# Reading substitutions in a minibinder against a Polyangium DUF3421 protein

Target, a DUF3421 domain-containing protein from Polyangium: MLKRVQRKLAVGFALLSGMVASGLALRSAIALPEGFSWVFGTNGYVPPGAIPGGSEPGRILYICHGWYQGGLHPGKIVGANCNIGWGGREVLLNAYEVLVGDQWRVQWIDASHGVVPEGAVSGGYEPGRPNLYICRAQYRGWQPGKIVGENCNFGYGGEEKLSVYYQVLTANE

Starting binder, 73 residues: QEIVAEAPTSDSDTIRQILRAAGFLTPEEESDPDNPVIITVRLLDDTPDSVVFRIVKEQGDSVRVVRLRIRRL

Here is the predicted structure of the unmutated complex.
Amino acid sequence: MLKRVQRKLAVGFALLSGMVASGLALRSAIALPEGFSWVFGTNGYVPPGAIPGGSEPGRILYICHGWYQGGLHPGKIVGANCNIGWGGREVLLNAYEVLVGDQWRVQWIDASHGVVPEGAVSGGYEPGRPNLYICRAQYRGWQPGKIVGENCNFGYGGEEKLSVYYQVLTANE
Amino acid sequence: QEIVAEAPTSDSDTIRQILRAAGFLTPEEESDPDNPVIITVRLLDDTPDSVVFRIVKEQGDSVRVVRLRIRRL
């Protein structure tokens, strides 16, 4: 395909029953370091090469993002879903993309109070915020989320949790 | 109890600013990277006039709970 294809899962069009490009609402592309990609998944699928973002008892929390309410929101794979914090809730997204790449090229850098260090990996966007940088915070293990204002926001236990101390996913090179 | 504020937005950044202004969060609590404060936000009600959240503040073993009502400007 000669055009950049957005990764949002939209049934597209639409371009023919022989389908050209089709069937697709245009998805926004997030800049991603060379050698990393977002890989589509549903129903808890985690592709080979998924980047671990943290852990809790009994599971590794892989980094994902999914569409919700006009934005693309980073979160973590739990069970069948990419779980995100949004609007005072933990939102469970059954269709998502997983961050894939060489985990030896990423580092988790301590930051706080909305600071985004050099090399931070953007995991999405929303209206008024062109980048939702991937972070993680300690709450019963390292919990992946997104930087919003001064906080790392993440979903947990059906709720949204906020921490002003967090780590930011960064990539070398 | 209940904190009541007026604001044009109810996003997480606005919530934190209100909690600071009400004295529910102090600078000392937010300045310890080894014992971070975790704020839990649960949407309870959302009407044209206001939004209501349950707010839980956790720091170490300490847990404090308050209801937050934001009246829309």
């Amino acid at each position: 395909m000669l055009k950049r294809v957005q990764r949002k899962l939209a049934v597209g069009f639409a371009l023919l029953s022989g389908m050209v490009a089709s069937g697709l609402a245009l998805r926004s592309a997030i800049a991603l370091p060379e050698g990393f990609s977002w890989v589509f998944g549903t129903n808890g699928y985690v592709p080979p090469g998924a980047i671990p973002g943290g852990s809790e008892p009994g599971r590794i929390l892989y980094i994902c993002h999914g569409w919700y309410q006009g934005g693309l929101h980073p979160g973590k794979i739990v069970g069948a879903n990419c779980n995100i914090g949004w609007g005072g809730r933990e939102v469970l997204l059954n269709a998502y993309e997983v961050l894939v790449g060489d985990q030896w090229r990423v580092q988790w850098i301590d930051a706080s109070h909305g600071v985004v260090p050099e090399g931070a990996v953007s995991g999405g966007y929303e209206p008024g915020r062109p980048n939702l940088y991937i972070c993680r915070a300690q709450y019963r293990g390292w919990q992946p989320g997104k930087i919003v204002g001064e906080n790392c926001n993440f979903g947990y236990g059906g709720e949204e949790k906020l921490s002003v101390y967090y780590q930011v996913l960064t990539a070398n090179e | 109890q209940e904190i009541v504020a007026e604001a044009p937005t109810s996003d997480s950044d606005t919530i934190r600013q209100i909690l600071r202004a009400a004295g529910f969060l102090t600078p000392e609590e937010e300045s310890d990277p080894d014992n971070p404060v975790i704020i839990t936000v649960r949407l309870l009600d959302d009407t044209p006039d206001s939004v209501v959240f349950r707010i839980v503040k956790e720091q170490g073993d300490s847990v404090r709970v308050v209801r937050l009502r934001i009246r829309r400007l």

The site centres on a target strand running through Glu159, Glu160, Lys161, Leu162 and Ser163. The binder's second strand, which includes Ile38 to Leu43, pairs with it through backbone hydrogen bonds. The binder's first helix faces the target's Glu150, Asn151 and Asn153, and its second helix reaches His113 and Tyr165. Throughout, residues numbered up to 73 belong to the binder and higher numbers to the target.

All structures and outcomes here come from computation, and no affinity has been measured. Each mutant is made from, and compared with, the best design so far, called the working design.

## 1. Mutant E29D

Does E29D reduce predicted binding to the target? No, it increases it. Position 29 lies in the binder's second helix, and neither glutamate nor the shorter aspartate keeps a hold on the target, so the contacts do not explain the gain. E29D enters the working design.

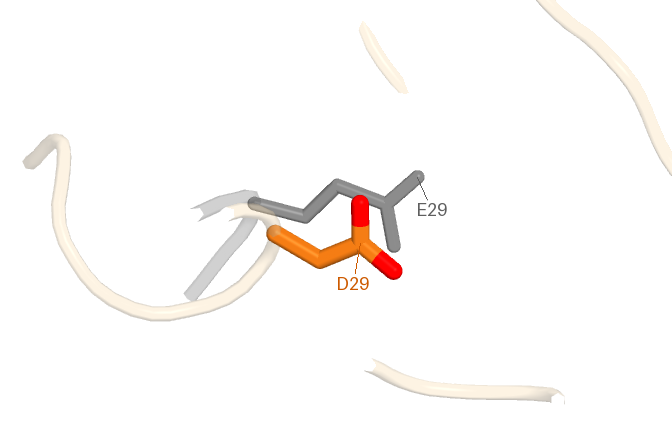
E29D is shown with the old side chain in gray and the new in orange; target residues, blue in these close-ups, are too distant to appear. These views use one predicted model apiece and draw its polar contacts as dashes; only those that persist from model to model count as bonds in the text.

## 2. Mutant E6D

Does E6D undermine what the working design does well? No, it keeps pace in the prediction. This substitution shortens an acid in the binder's first strand, where neither version engages the target. Elsewhere, Leu43 settles against the target's Gly88 without evident benefit. Glu6 stays.

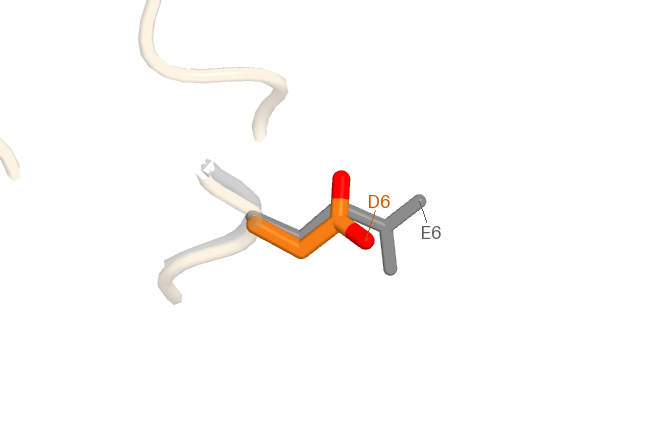
E6D is shown with no target residue near enough to draw.

## 3. Mutant D11S/S12F

Does D11S/S12F strengthen modelled binding? No, binding gets far weaker. Asp11, in the loop before the binder's first helix, forms a salt bridge with the target's Arg129 that neutral serine cannot replace. Ser12, in the helix itself, hydrogen-bonds to Asn153 and rests against Leu162. Phenylalanine keeps the Leu162 contact and reaches Gly87 and Glu160, but has no hydroxyl to offer Asn153.

The binder's Glu30 also loses its backbone bond to His113. The added nonpolar surface apparently cannot repay the lost polar interactions, though the damage cannot be divided between the substitutions. Both are dropped.

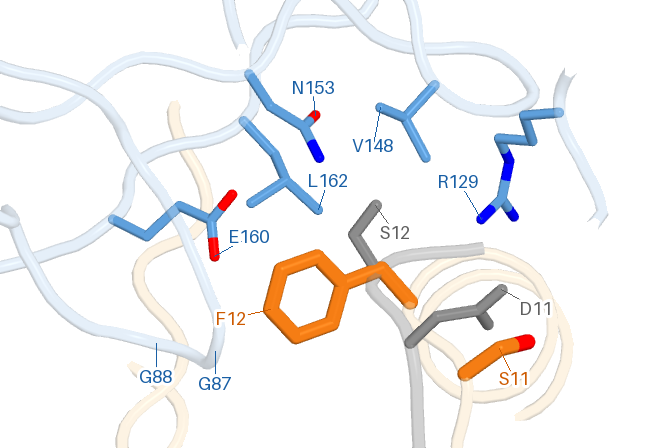
D11S/S12F is shown with target residues including Arg129, Asn153, Glu160 and Leu162.

## 4. Mutant P27E

Is P27E predicted to bind more tightly or more loosely than the working design? More tightly. Neither residue at this position in the second helix contacts the target persistently, but other contacts rearrange. The binder's Arg16 trades its packing against Asn151 and Val164 for a salt bridge with Glu150, Glu30 meets Val164, and Asp13 no longer sits near the like charge of Glu150.

Proline constrains the backbone, so replacing it may let the helices settle into a better charge arrangement. P27E is carried forward.

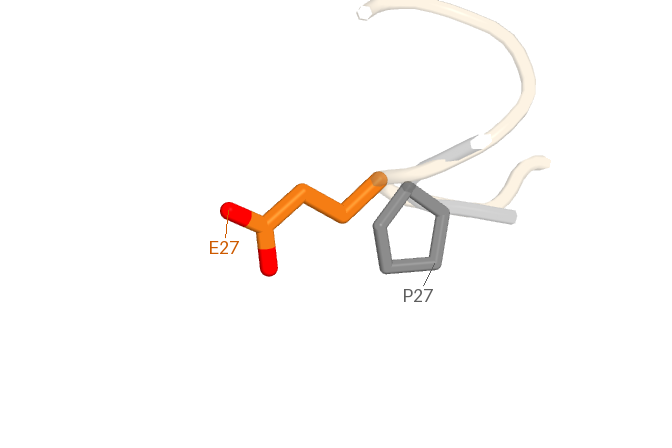
P27E is shown with no target residue within drawing range.

## 5. Mutant T40D

Does T40D reduce predicted binding? Yes, and by a large margin. Thr40, in the binder's pairing strand, lies against the target's Glu159 and Lys161 and hydrogen-bonds to the lysine. Aspartate keeps none of this. The whole binder shifts, losing the Arg16 bridge to Glu150 and the Glu30 bond to His113.

An acid might seem a good partner for Lys161, but it would also sit beside acidic Glu159, and aspartate suits strands less well than branched threonine does. Either effect could contribute. Thr40 stays.

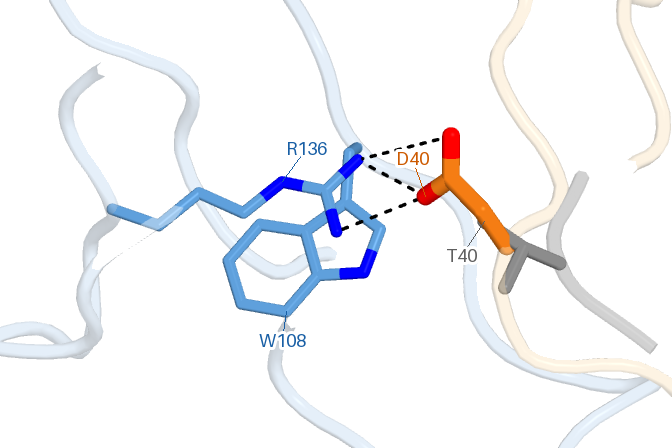
T40D is shown with the target's Trp108 and Arg136, the earlier binder overlaid on the new pose.

## 6. Mutant Q17R

Does Q17R undercut the working design? No, predicted binding keeps pace. Arginine adds a positive charge to the first helix, but like glutamine it finds no lasting partner on the target. The substitution is not kept.

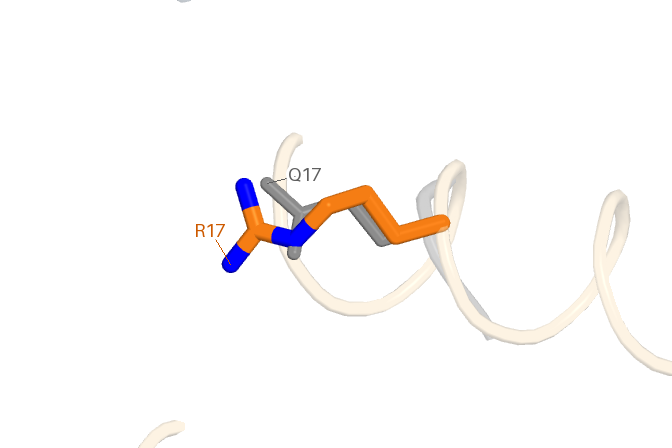
Q17R is shown with no target residue close enough to include.

## 7. Mutant P8G

Does P8G strengthen modelled binding? No, binding stays about the same. Glycine should loosen this binder loop, but neither it nor proline engages the target, and the extra freedom seems to matter little. Pro8 remains.

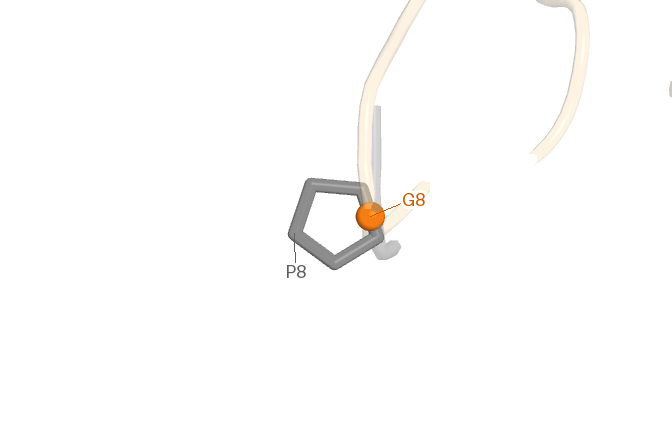
P8G is shown with no target residue nearby.

## 8. Mutant R42Y

Would R42Y be expected to bind more tightly or more loosely than the working design? Much more loosely. In the pairing strand, Arg42 lies along the target's Glu159, whereas tyrosine only grazes Glu159 and Gly88. The binder's Ile39 also loses its packing against Leu162.

Arg20 gains a salt bridge with Glu150 and Glu58 leans against Tyr139, but these do not compensate. A broad, rigid ring probably fits poorly here and disturbs the strand. Arg42 is retained.

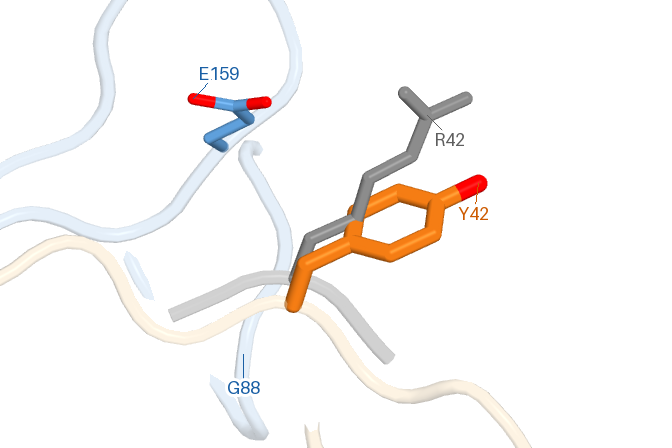
R42Y is shown beside the target's Gly88 and Glu159.

## 9. Mutant E6D in the new background

Does E6D reduce predicted binding now that P27E is present? No, binding holds. Both acids again stay clear of the target, so their length seems unimportant at this first-strand position. The working design is unchanged.

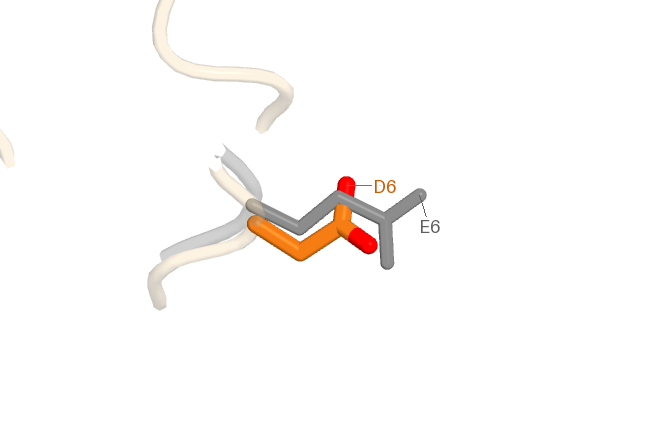
E6D is shown in this background, with no target residue in range.

## 10. Mutant R16K/T47D

Does R16K/T47D undermine the working design's modelled binding? No, it builds on it. In the first helix, Arg16 lies against the target's Glu150 and forms a salt bridge with it. Lysine keeps the bridge, hydrogen-bonds to Asn151 and nestles against Asn151 and Leu162. The binder's Arg20 also bridges to Glu150, although Glu30 now lies near that same negative charge.

Position 47, in the second strand, makes no persistent contact as threonine or aspartate. The slimmer lysine's fit is a plausible source of the gain, but neither substitution is tested alone. Both are carried forward.

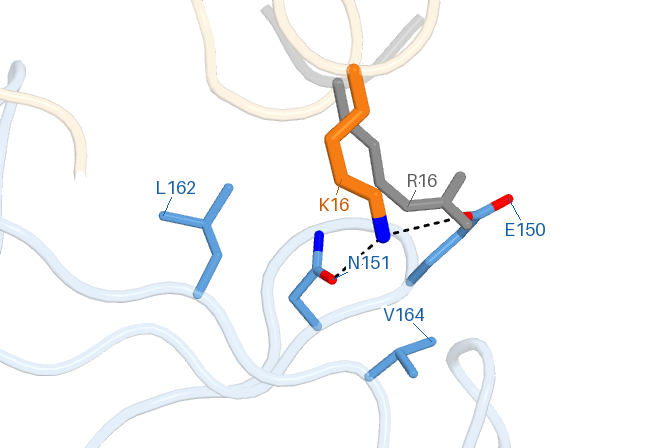
R16K is shown with the target's Glu150, Asn151, Leu162 and Val164.

## 11. Mutant I38V/R42S

Does I38V/R42S strengthen predicted binding? No, binding gets weaker. Both positions are in the pairing strand. Ile38 rests against the target's Tyr139, Lys161 and Ser163, and valine, one carbon smaller, no longer reaches Ser163. Ser42 replaces the arginine's salt bridge to Glu159 with a hydrogen bond, while the binder's Arg54 takes up a bridge to that acid.

Asp32 also loses a backbone bond to Tyr165. This mutant alone cannot show which substitution is responsible, and neither is kept.

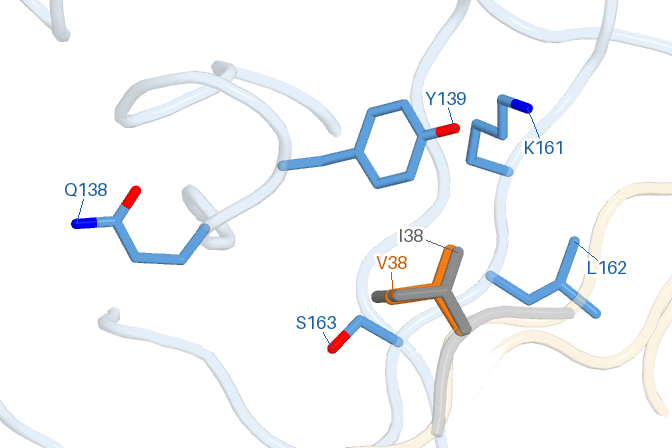
I38V is shown with target residues including Tyr139, Lys161 and Ser163.

## 12. Mutant I39L/V41I

Is I39L/V41I predicted to bind more tightly or more loosely than the working design? Neither; it binds about as well. Leu39, like isoleucine, touches the target's Leu162 and pairs with its backbone. Ile41, like valine, sits against Gly88 and Leu162 and pairs with the backbone of Glu160.

Similar aliphatic side chains seem to cover this nonpolar patch equally well while preserving the strand pairing. Ile39 and Val41 stay.

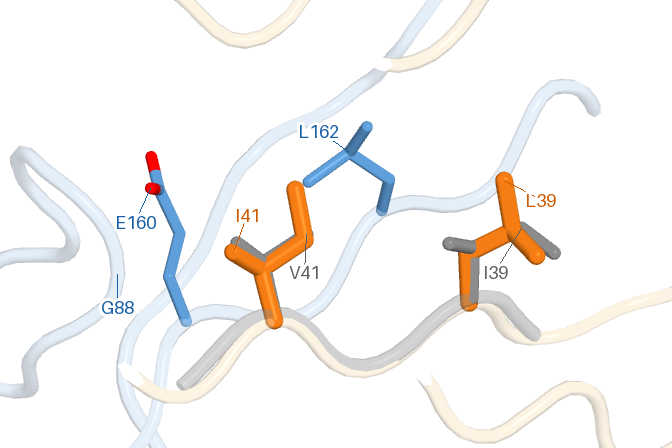
I39L/V41I is shown against the target's Gly88, Glu160 and Leu162.

## 13. Mutant D13K

Does D13K reduce modelled binding? No, binding holds. In the working design, Asp13 of the first helix forms a salt bridge with the target's Arg129. Lysine only brushes Arg129 and Gly149, and the binder's Lys16 loses touch with Leu162.

The bridge appears dispensable, perhaps because Asp11 also serves Arg129. With nothing gained, Asp13 remains.

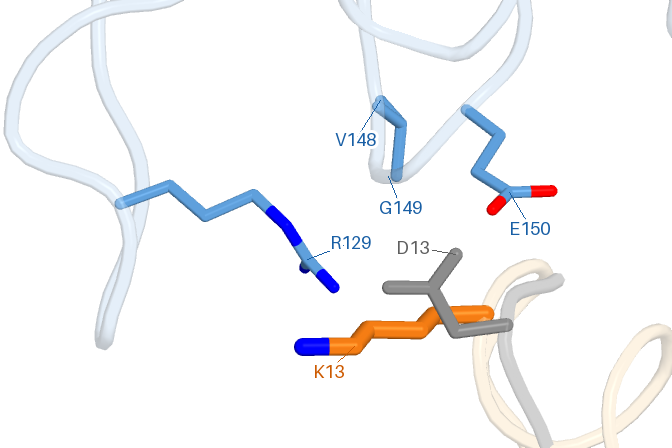
D13K is shown near the target's Arg129, Val148, Gly149 and Glu150.

## 14. Mutant T40H/R42W

Does T40H/R42W undermine what the working design does well? Yes, predicted binding suffers severely. Thr40 had supplied a hydrogen bond to the target's Lys161 and Arg42 a salt bridge to Glu159. The mutant cannot be placed reliably on the target, so no new contacts can be described.

These positions point the same way from the strand, and bulky rings may crowd that face. This agrees with R42Y, though neither substitution is isolated here. Both are dropped.

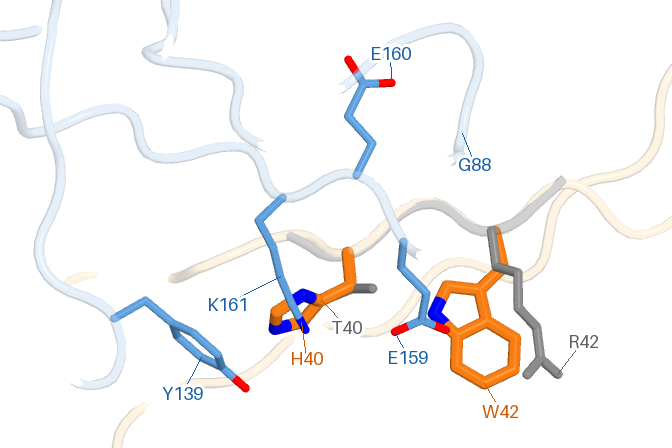
T40H/R42W is overlaid on the earlier design's pose, near target residues including Glu159 and Lys161.

## 15. Mutant E30T/D32K

Does E30T/D32K strengthen predicted binding? No, binding gets far weaker. Glu30, in the second helix, makes backbone hydrogen bonds with the target's His113 and Tyr165 and touches Val164. Threonine loses all of these. In the following loop, Asp32 has a backbone bond to Tyr165, which lysine merely skims.

Ser31 moves against Tyr165 and Leu43 leaves Gly88. Since backbone bonds are lost, the pair probably changes how this segment sits, outweighing any relief from removing Glu30's charge near Glu150. Neither substitution is kept.

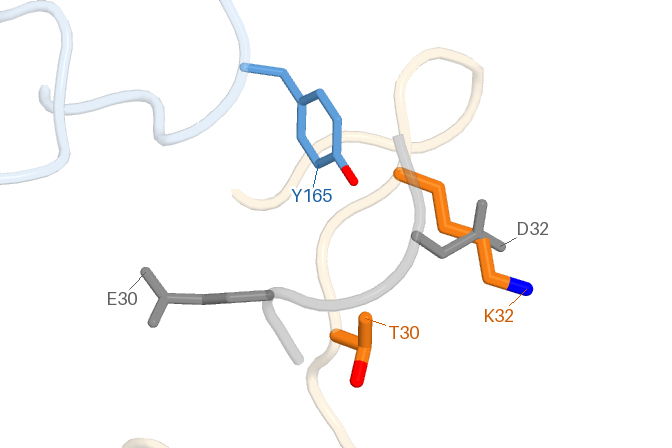
E30T/D32K is shown with the target's Tyr165, the earlier binder overlaid on the new pose.

## 16. Mutant S12A

Would S12A be expected to bind more tightly or more loosely than the working design? More loosely. Alanine still touches the target's Leu162 but lacks the hydroxyl that bonds to Asn153. This single substitution suggests that the hydrogen bond matters, and its loss probably contributed to the D11S/S12F result too. Ser12 stays.

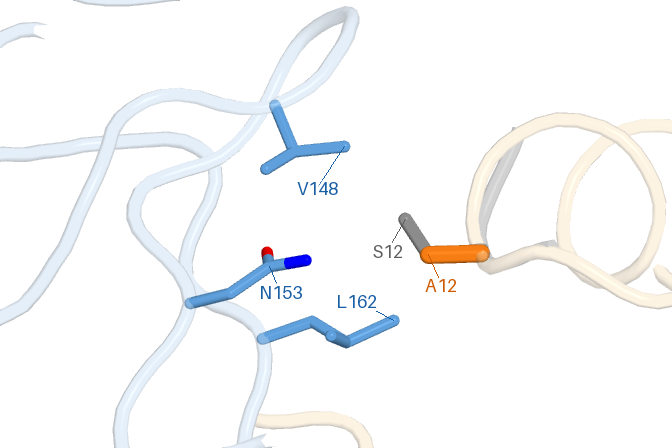
S12A is shown with the target's Val148, Asn153 and Leu162.

## 17. Mutant R42S

Does R42S on its own reduce predicted binding? No, binding holds. Serine again touches and hydrogen-bonds to the target's Glu159, and the binder's Arg54 supplies a replacement salt bridge.

Position 42 therefore seems not to require a positive charge. The result also points to I38V, alone or in combination, as the cause of the loss in mutant 11. The working design keeps Arg42.

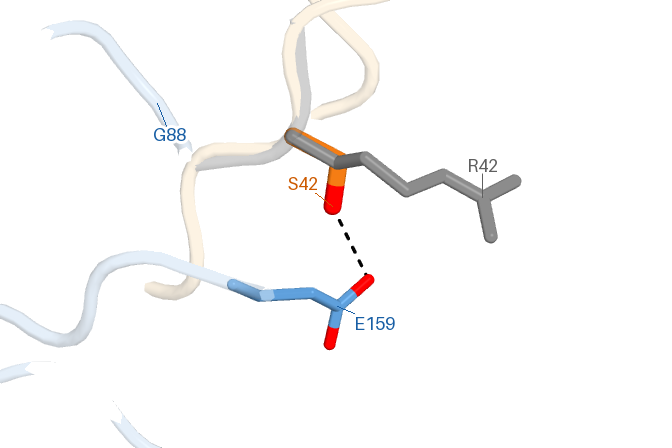
R42S is shown beside the target's Gly88 and Glu159.

## The final design

The best design overall is mutant 10, which carries R16K/P27E/E29D/T47D and is predicted, with a confidently modelled interface, to bind far better than the starting binder.

Final binder: QEIVAEAPTSDSDTIKQILRAAGFLTEEDESDPDNPVIITVRLLDDDPDSVVFRIVKEQGDSVRVVRLRIRRL

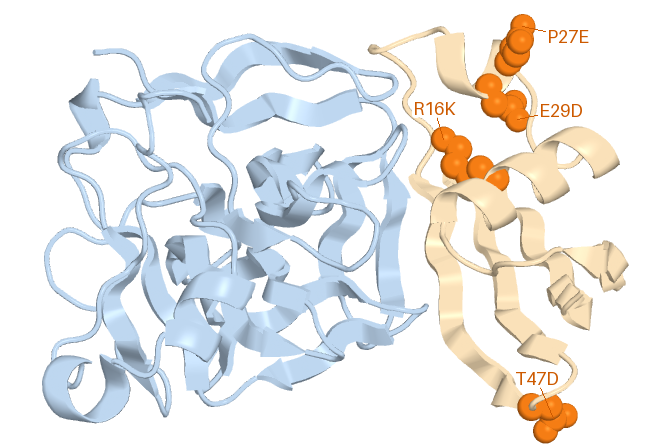
The final complex is shown with the target in pale blue, the binder in pale orange and the side chains that differ from the start as orange spheres.

## What this target wants from a binder

The predictions favor a binder strand paired with the backbone of the target's Glu160, Leu162 and Gly88. Along it, they favor isoleucine at 38 against Tyr139, Lys161 and Ser163, medium aliphatic side chains at 39 and 41 over Leu162, and threonine at 40 for Lys161. Position 42 can meet Glu159 with arginine, or with serine when Arg54 supplies the charge.

Around the first helix, the favored design has Asp11 facing Arg129, a small hydroxyl side chain at 12 for Asn153, and Lys16 and Arg20 bridging to Glu150. Glu30 and Asp32 support backbone bonds at His113 and Tyr165. Glu27 and Asp29 help without lasting target contacts of their own, while the changes tried at 6, 8, 13 and 17 make little difference.

The predictions argue against aspartate at 40, bulky rings on the strand face bearing 40 and 42, and removal of the Ser12 hydroxyl. On the less direct evidence of paired substitutions, they also discourage shrinking Ile38 or disturbing the segment from Glu30 to Asp32.